# Mutating a nanobody against the RNA-binding protein YhbY

The starting design is a 125-residue nanobody that lays its CDR3 loop against a strand and the nearby helices of its target, the ribosome assembly RNA-binding protein YhbY from Eubacteriales. Every structure and binding effect described here is computed, and none is measured.

Target sequence: MAINGNQRAYLRAEANSLDSLLHIGKDDVNENIITELDNLLRTRELVKVTVLKTNTTPIKELANDLAEKTAADIVQVIGRKFVLYKFSEELAKKGKTIYNL

Starting nanobody: QVQLVESGGGSVQAGGSLRLSCAASGSTSSIWVMGWFRQAPGKEREGVAALRTRSGRTYYADSVKGRFTVSLDNAKNTVYLQMNSLKPEDTALYYCAAGLVLYGYQLDPEDYDYWGQGTQVTVSA

Computed backbone of the complex, before any changes:
Amino acid sequence: MAINGNQRAYLRAEANSLDSLLHIGKDDVNENIITELDNLLRTRELVKVTVLKTNTTPIKELANDLAEKTAADIVQVIGRKFVLYKFSEELAKKGKTIYNL
Amino acid sequence: QVQLVESGGGSVQAGGSLRLSCAASGSTSSIWVMGWFRQAPGKEREGVAALRTRSGRTYYADSVKGRFTVSLDNAKNTVYLQMNSLKPEDTALYYCAAGLVLYGYQLDPEDYDYWGQGTQVTVSA
Repeated sequence: MAINGNQRAYLRAEANSLDSLLHIGKDDVNENIITELDNLLRTRELVKVTVLKTNTTPIKELANDLAEKTAADIVQVIGRKFVLYKFSEELAKKGKTIYNL
Repeated sequence: QVQLVESGGGSVQAGGSLRLSCAASGSTSSIWVMGWFRQAPGKEREGVAALRTRSGRTYYADSVKGRFTVSLDNAKNTVYLQMNSLKPEDTALYYCAAGLVLYGYQLDPEDYDYWGQGTQVTVSA
């Protein structure tokens, strides 16, 4: 379920207080990073990622690539950070979804 | 710098078909989503269909789902909108748009960075 602009604005506000849960260093995106991000999205739904300066890939390209590979939505791209959102079917089945969309 | 040129608009009777084309030029490798939007007189611009250029994933407004198909020819940097079973309410100026960031709802015009000039579609009863 894709988020709309109002939902994205709500999630941006929620993301302001988040710590980055994933840091991407000099290595390019690989299966380990994708698997870790999938797990974070499945359990947290809203995930902030920091791209370390050792990675020279443009931030927007990294965010787009990871959003595609995890089927997540980009909520925000600011500086060397970006925020992804993905509805968690697992949490929904347990009545434990985190964000009120 | 991206430029978008729509073509293929015209007049057709209800039940007919049209195929719109949108050719992209310039920094086309930076484009991650192509969208079709429309605006009828006195109404807000609304999303019709979109396609993510890498995965090929597509998005449709409920009002056109099952009737319209968006597709991409990567070799020509051209996105198409096949419009079947056209209705008078489909009458509008149709715009092509390109986005550089994959924000969530792909049918939100505020998330697109580049726009074409539009091509008119008129569907008579």

Residues are numbered sequentially along each chain, without an antibody numbering scheme. In CDR3, V101 rests against the target's K60 and I74, and Y103 against its R8 and I74. The binder's L100 and L102 make backbone hydrogen bonds to target N64, and L102 also lies against N64 and E68. Main-chain hydrogen bonds join binder L102 to target I74 and binder Y105 to target I3, while binder D111 forms a salt bridge with target R8.

From CDR1, W32 covers the target's E61, N64, D65 and E68. CDR2 meets that same E68 through a salt bridge from R52 and hydrogen bonds from S55. Each variant is made from, and compared with, the best design so far, called the incumbent.

## S55K+Y103D

Is the S55K+Y103D variant predicted to gain or lose affinity? It loses a great deal, and cannot be placed reliably on the target. The mutations remove the serine bonded to target E68 and the ring lying against target R8 and I74. Either loss could be responsible. The starting design remains the incumbent.

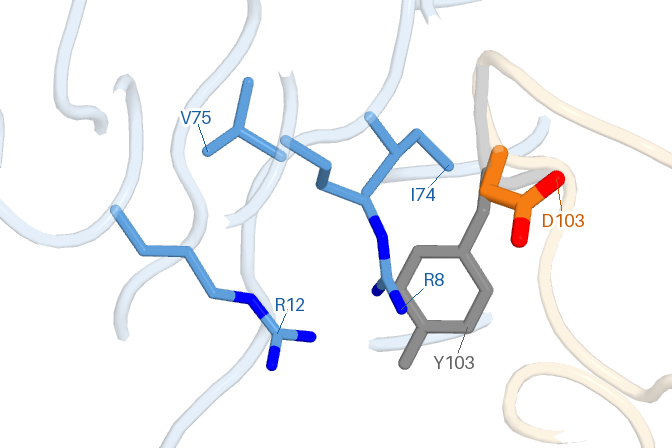
Y103D is shown with the old side chain in gray, the new one in orange, and target R8, R12, I74 and V75 in blue. Here and below, any dashes link polar atoms that lie close in one sampled model; the text counts only contacts that most of the models share.

## S55H+L102A

Does S55H+L102A improve predicted binding? Yes, and both mutations carry forward in the new incumbent. H55 still hydrogen-bonds to target E68. A102 keeps the backbone bond to target N64 but gives up leucine's packing and the main-chain bond to target I74.

Binder W32 leaves target D65, while V101 now reaches target V77 and Y103 reaches target V75 and Q76. The smaller alanine may let CDR3 settle along the strand, though neither mutation can be credited alone.

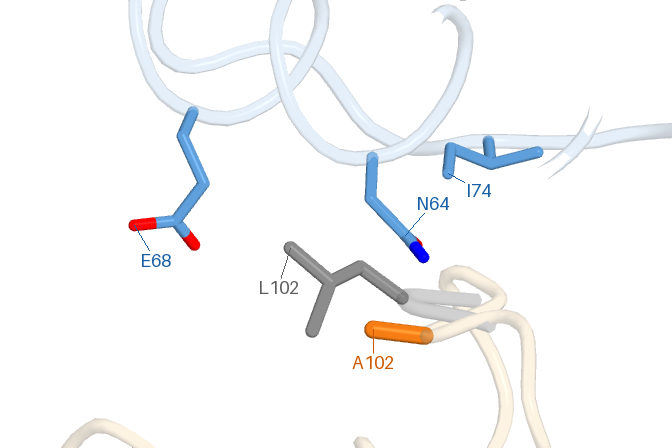
L102A is shown beside target N64, E68 and I74.

## H55N+D111Y

Is H55N+D111Y modelled as a stronger or weaker binder than the incumbent? Far weaker, with no dependable binding geometry. Tyrosine cannot replace the charge that paired D111 with target R8, and asparagine may not reproduce the bond from H55 to target E68. The two effects cannot be separated.

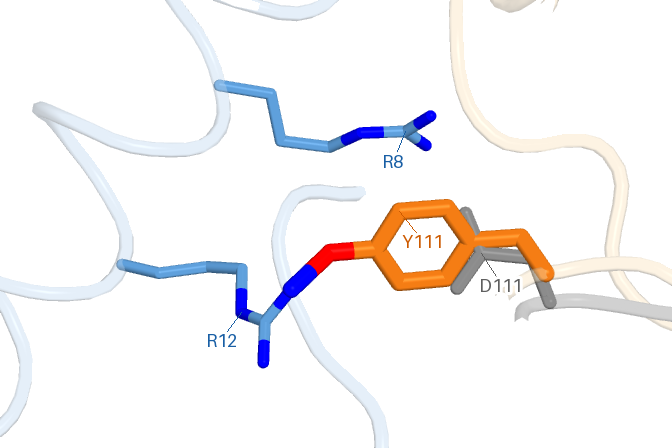
D111Y is shown with target R8 and R12.

## D113E

Does D113E gain or lose computed affinity? Neither; it is about unchanged, and the incumbent keeps D113. That aspartate forms a salt bridge with target K60, and glutamate does too. The flexible lysine can apparently accommodate an acid one methylene longer.

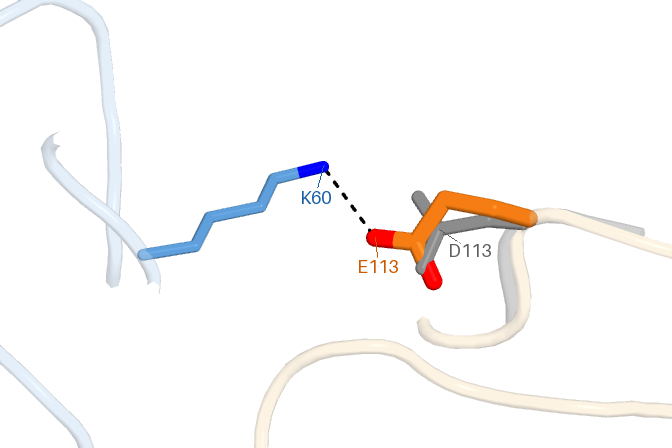
D113E is shown next to target K60.

## D111I+D113Y

Is D111I+D113Y expected to improve binding? No, it makes predicted binding much worse and leaves the nanobody's placement uncertain. The aspartates paired with target R8 and K60, and both replacements are uncharged and bulkier. Lost charge pairing is a plausible cause.

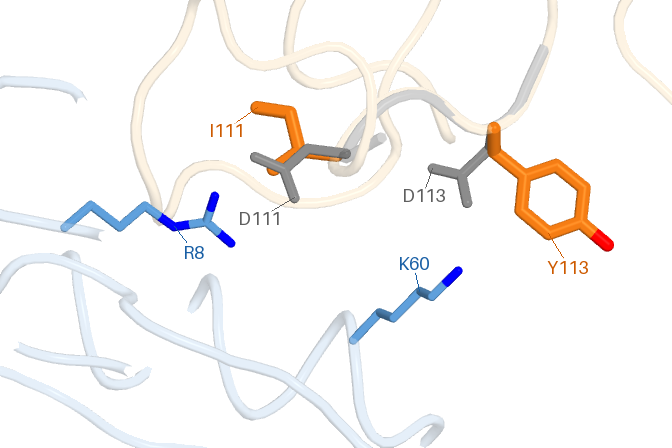
D111I+D113Y is laid onto the earlier design's pose, with target R8 and K60.

## G104K

Is G104K a stronger or weaker binder than the incumbent? Much weaker, by prediction. K104 retains glycine's main-chain hydrogen bond with target I74, lies against target I3, L11 and D73, and forms a salt bridge with D73. Binder Y105 also gains contact with target I3. These added contacts do not explain the loss; fitting a long, charged side chain here may cost more than they return.

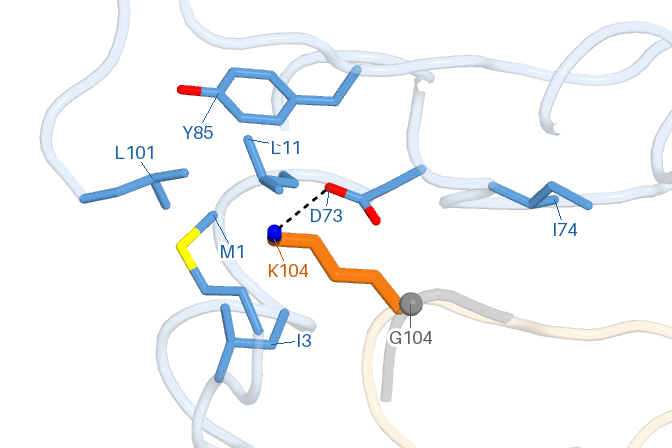
G104K is shown among target residues including I3, L11, D73 and I74.

## V101L+G104E

Does V101L+G104E gain or lose affinity? It loses predicted affinity. L101 touches the same target residues as valine, K60, I74 and V77. E104 meets target A2 and D73 but loses the main-chain bond to I74, and binder Y103 loses contact with target V75, Q76 and V77.

New contacts from binder W32 and R54 to target E61 do not make up the difference. An acid beside the target's acidic D73 may push the loop away, although the leucine could contribute.

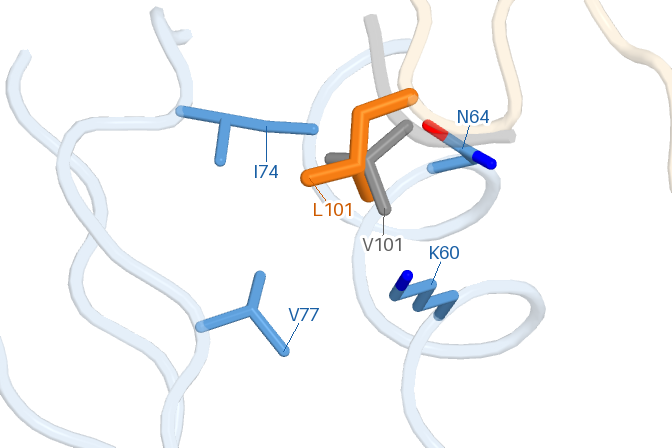
V101L is shown with target K60, N64, I74 and V77.

## W32N

Does W32N improve modelled binding? No, it makes it worse. Tryptophan spans N64 and E68 on the target helix, whereas asparagine reaches only N64. The broad ring probably supplies useful coverage that a small amide cannot.

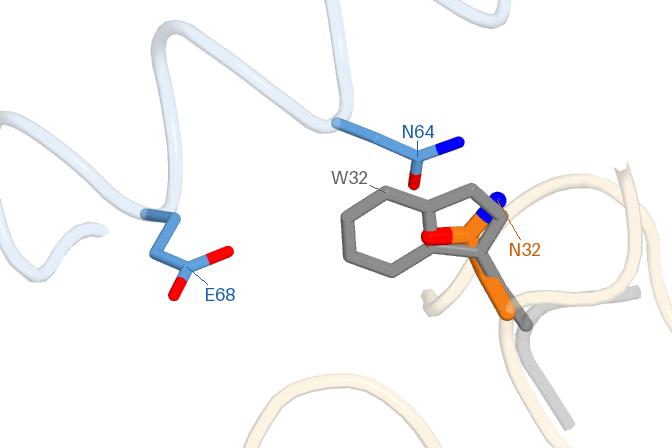
W32N is shown beside target N64 and E68.

## V101D

Is V101D predicted to be stronger or weaker than the incumbent? Far weaker, and no trustworthy arrangement of the complex emerges. Valine sits against target I74, V77 and K60. Aspartate might in principle pair with the lysine, but shedding water from a carboxylate beside hydrophobic side chains is probably too costly.

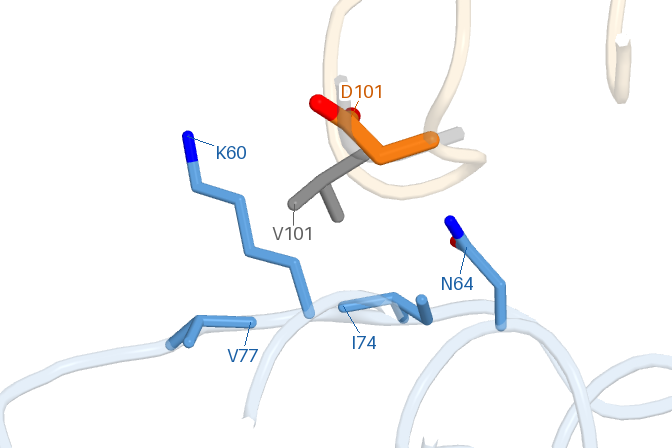
V101D is shown near target K60, N64, I74 and V77.

## G104R

Does G104R gain or lose affinity? It loses heavily in the prediction, and its position on the target is unresolved. Glycine bonds to the backbone of target I74 while taking up minimal room. Arginine, like lysine, is probably too long and too charged for such a close approach.

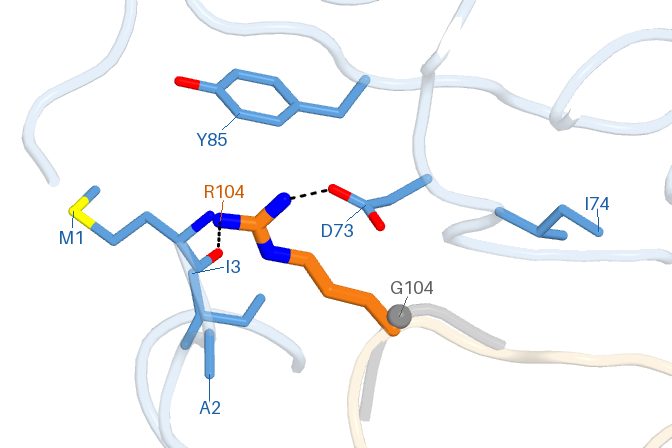
G104R is shown among target residues including I3, D73, I74 and Y85.

## Y103S

Does Y103S improve computed binding? No, it makes it far worse, with no well-defined complex. The incumbent's tyrosine lies across target R8 and the strand from I74 to V77. Serine keeps a hydroxyl but lacks the ring, which suggests that the reach and broad surface of tyrosine matter here.

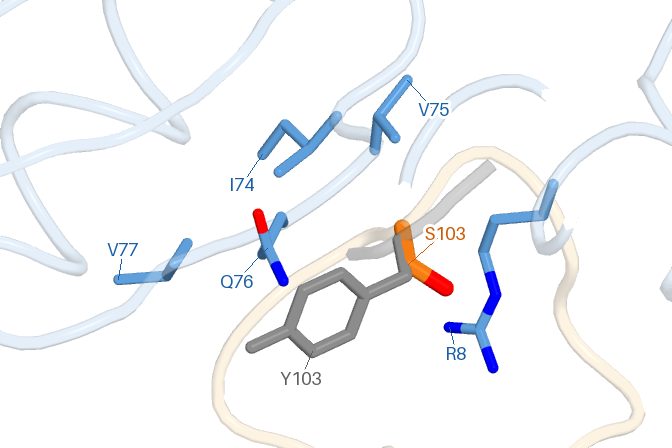
Y103S is shown with target R8, I74, V75, Q76 and V77.

## V101N

Is V101N expected to bind more strongly or more weakly than the incumbent? Much more weakly, and it cannot be positioned with confidence. Asparagine is uncharged and close to valine in size, so charge alone is unlikely to explain the earlier V101D result. The patch around target I74 and V77 seems to need a nonpolar partner.

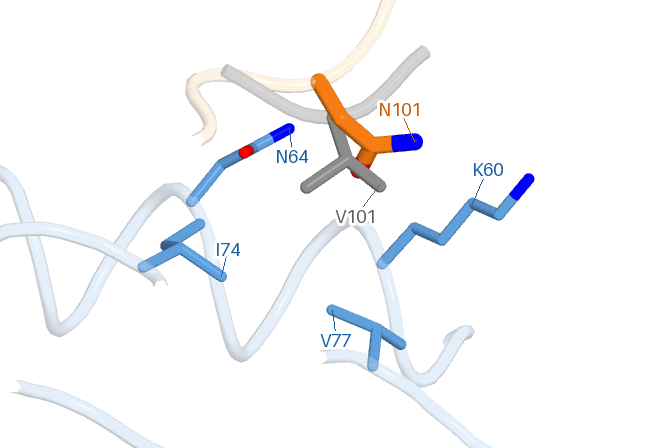
V101N is shown beside target K60, N64, I74 and V77.

## L100Y+A102V

Does L100Y+A102V gain or lose modelled affinity? It loses a large amount. Both positions keep their backbone bonds to target N64, but binder Y103 loses target V75 and V77, and binder W32 trades target E68 for E61. Extra bulk at either mutated position may shift how the loops sit, even with those hydrogen bonds intact.

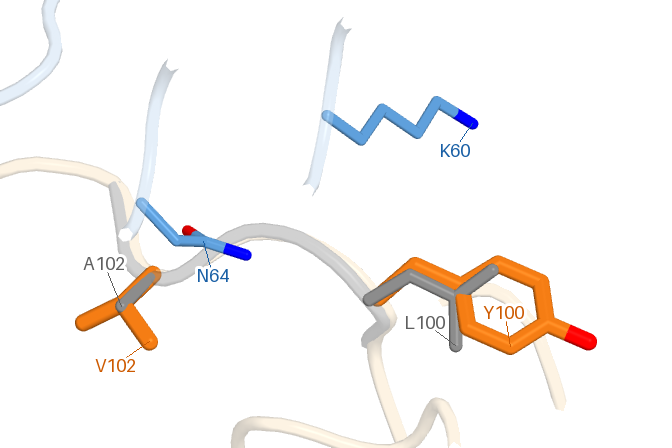
L100Y+A102V is shown with target K60 and N64.

## Y59G+L100I

Does Y59G+L100I improve predicted binding? No, it is roughly neutral, and neither mutation is kept. Removing the CDR2 tyrosine ends its contact with target A2. I100 keeps the backbone bond to target N64 and adds contact with target K60, while binder V101 loses target V77. These changes may each be minor, or they may cancel.

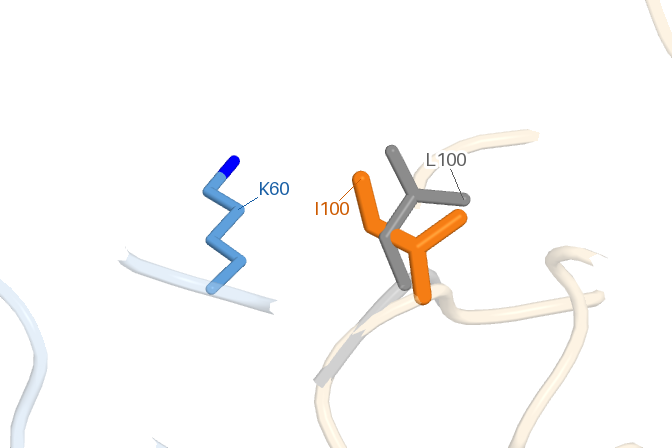
L100I is shown next to target K60.

## W32H+H55K

Is W32H+H55K stronger or weaker than the incumbent? Neither; it is predicted to be about on par, so the incumbent stays. H32 loses tryptophan's contact with target E68 but remains against target N64 and adds a hydrogen bond to it. K55 only grazes target E68, to which H55 was hydrogen-bonded. The new bond, absent in W32N, may offset the losses.

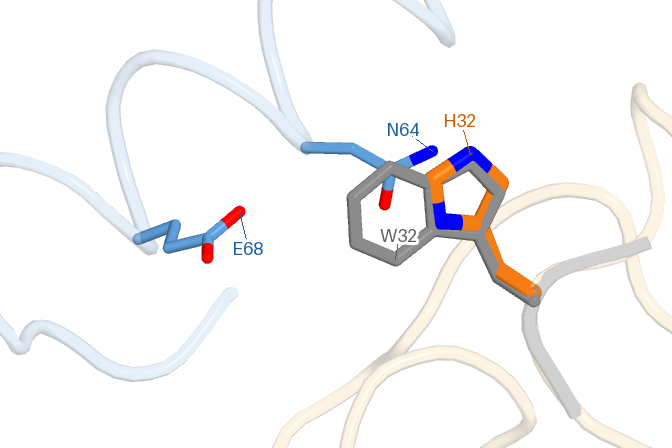
W32H is shown with target N64 and E68.

## D111N+D113S

Is D111N+D113S computed to gain or lose affinity? It loses much of it, and no reliable binding mode is found. Asparagine and serine are compact and polar but cannot form salt bridges with target R8 and K60. Since both small and bulky neutral pairs fare badly, charge is the likely requirement, though the share of each position is unknown.

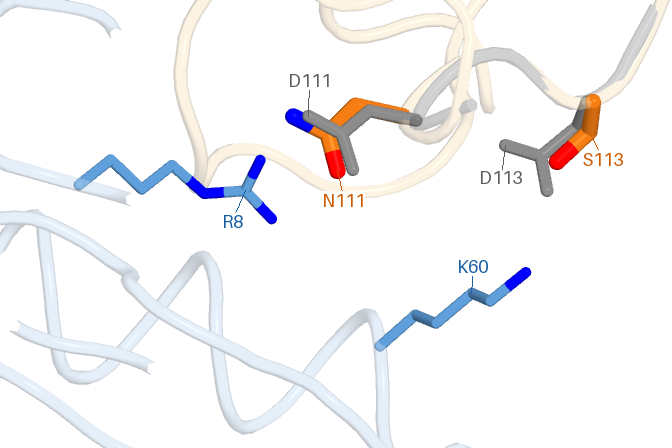
D111N+D113S is laid onto the earlier design's pose, beside target R8 and K60.

## V101Y+Y103I

Does V101Y+Y103I improve binding? No, predicted binding is far worse and the fit to the target is uncertain. A large ring replaces the valine that met target K60, I74 and V77, and a shorter branched chain replaces the ring that spanned target R8 and the strand. Hydrophobic character alone seems insufficient without a matching shape, though either mutation could dominate.

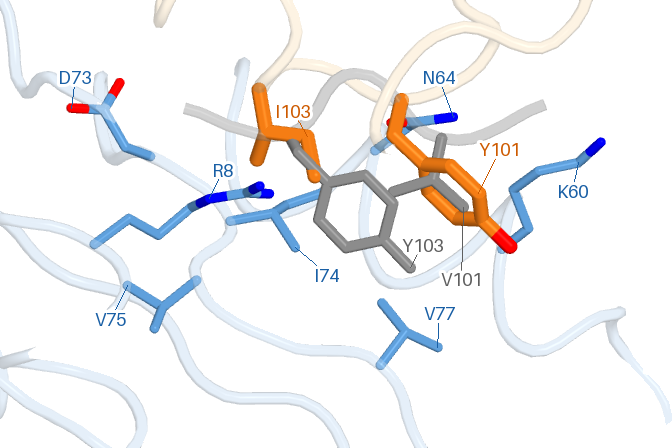
V101Y+Y103I is shown among target residues including R8, K60, I74, V75 and V77.

## G104A

Is G104A a stronger or weaker binder than the incumbent? Much stronger, by prediction, and it becomes the new incumbent. A104 preserves the main-chain hydrogen bond with target I74 and adds contact with target I3 and D73.

Its methyl group probably fills a small space without the length or charge of lysine, arginine or glutamate. Alanine also restricts the backbone more than glycine, which may help hold the loop in its bound shape.

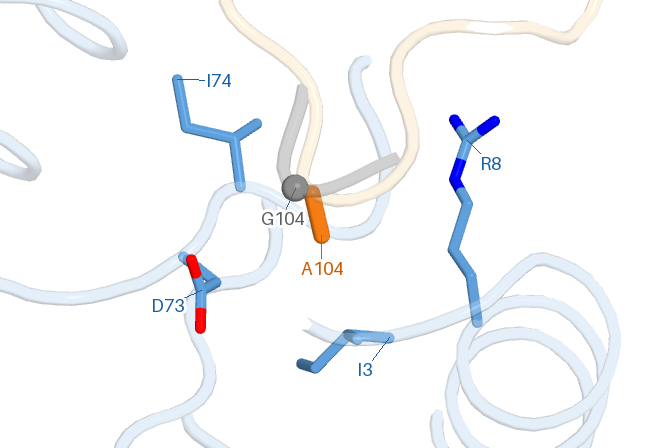
G104A is shown with target I3, R8, D73 and I74.

## V101D+Y105F

Does V101D+Y105F gain or lose predicted affinity? It loses a great deal, and the incumbent stands. The nanobody sits differently: D101 has no lasting contact with the target, and F105 meets target K96, whereas Y105 lay against target N4, G5 and R8. V101D was already very damaging alone, so this says little about the tyrosine's hydroxyl.

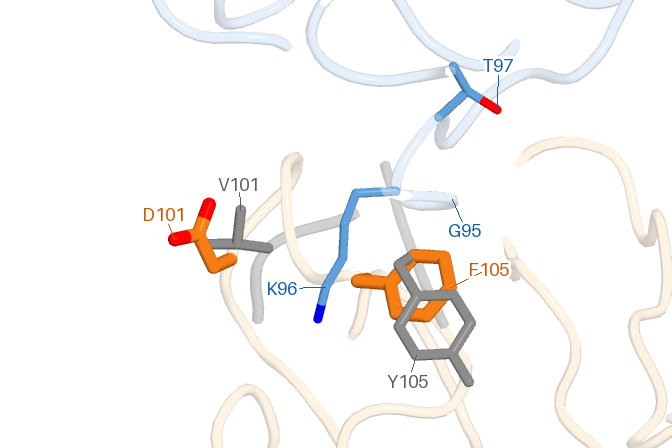
V101D+Y105F is shown with the old binder laid onto the new pose, near target G95, K96 and T97.

## The resulting design

Which design comes out best overall? It is S55H+L102A+G104A, which is predicted to bind far better than the starting nanobody and has a confidently modelled interface.

Final sequence: QVQLVESGGGSVQAGGSLRLSCAASGSTSSIWVMGWFRQAPGKEREGVAALRTRHGRTYYADSVKGRFTVSLDNAKNTVYLQMNSLKPEDTALYYCAAGLVAYAYQLDPEDYDYWGQGTQVTVSA

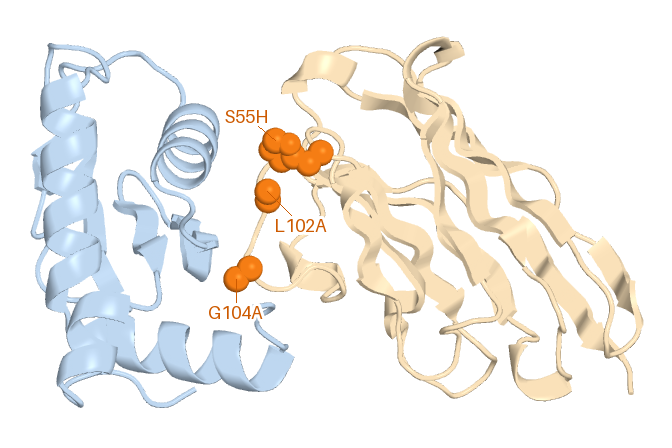
The whole final complex is shown with the target in pale blue, the binder in pale orange, and the side chains changed by S55H+L102A+G104A as orange spheres.

## What does YhbY want from a binder?

The predictions favor a CDR3 that fits closely along the target strand from D73 to V77. At binder position 101 they favor a compact nonpolar residue, valine, against target K60, I74 and V77. At 103 they favor tyrosine's broad ring, reaching from target R8 across the strand. At 104 they favor alanine, which touches target I3 and D73 while its backbone bonds to I74. Binder positions 100 and 102 make backbone bonds to target N64, and a small side chain appears to suit 102, although that mutation was never isolated.

Around this core, the predictions favor acids at binder positions 111 and 113, facing target R8 and K60, with either aspartate or glutamate serving at 113. An aromatic ring at binder position 32 appears to suit the target helix near N64, and binder Y105 covers target N4, G5 and R8. Binder positions 55 and 59 look more tolerant, on the evidence of paired mutations only.

The changes to avoid, by these predictions, are polar residues at 101, loss of the ring at 103, long charged side chains at 104, added bulk at 100 and 102 together, and removal of both acids. Extra contacts do not guarantee better predicted binding: at position 104, lysine touches more of the target than alanine does, yet only alanine improves the design.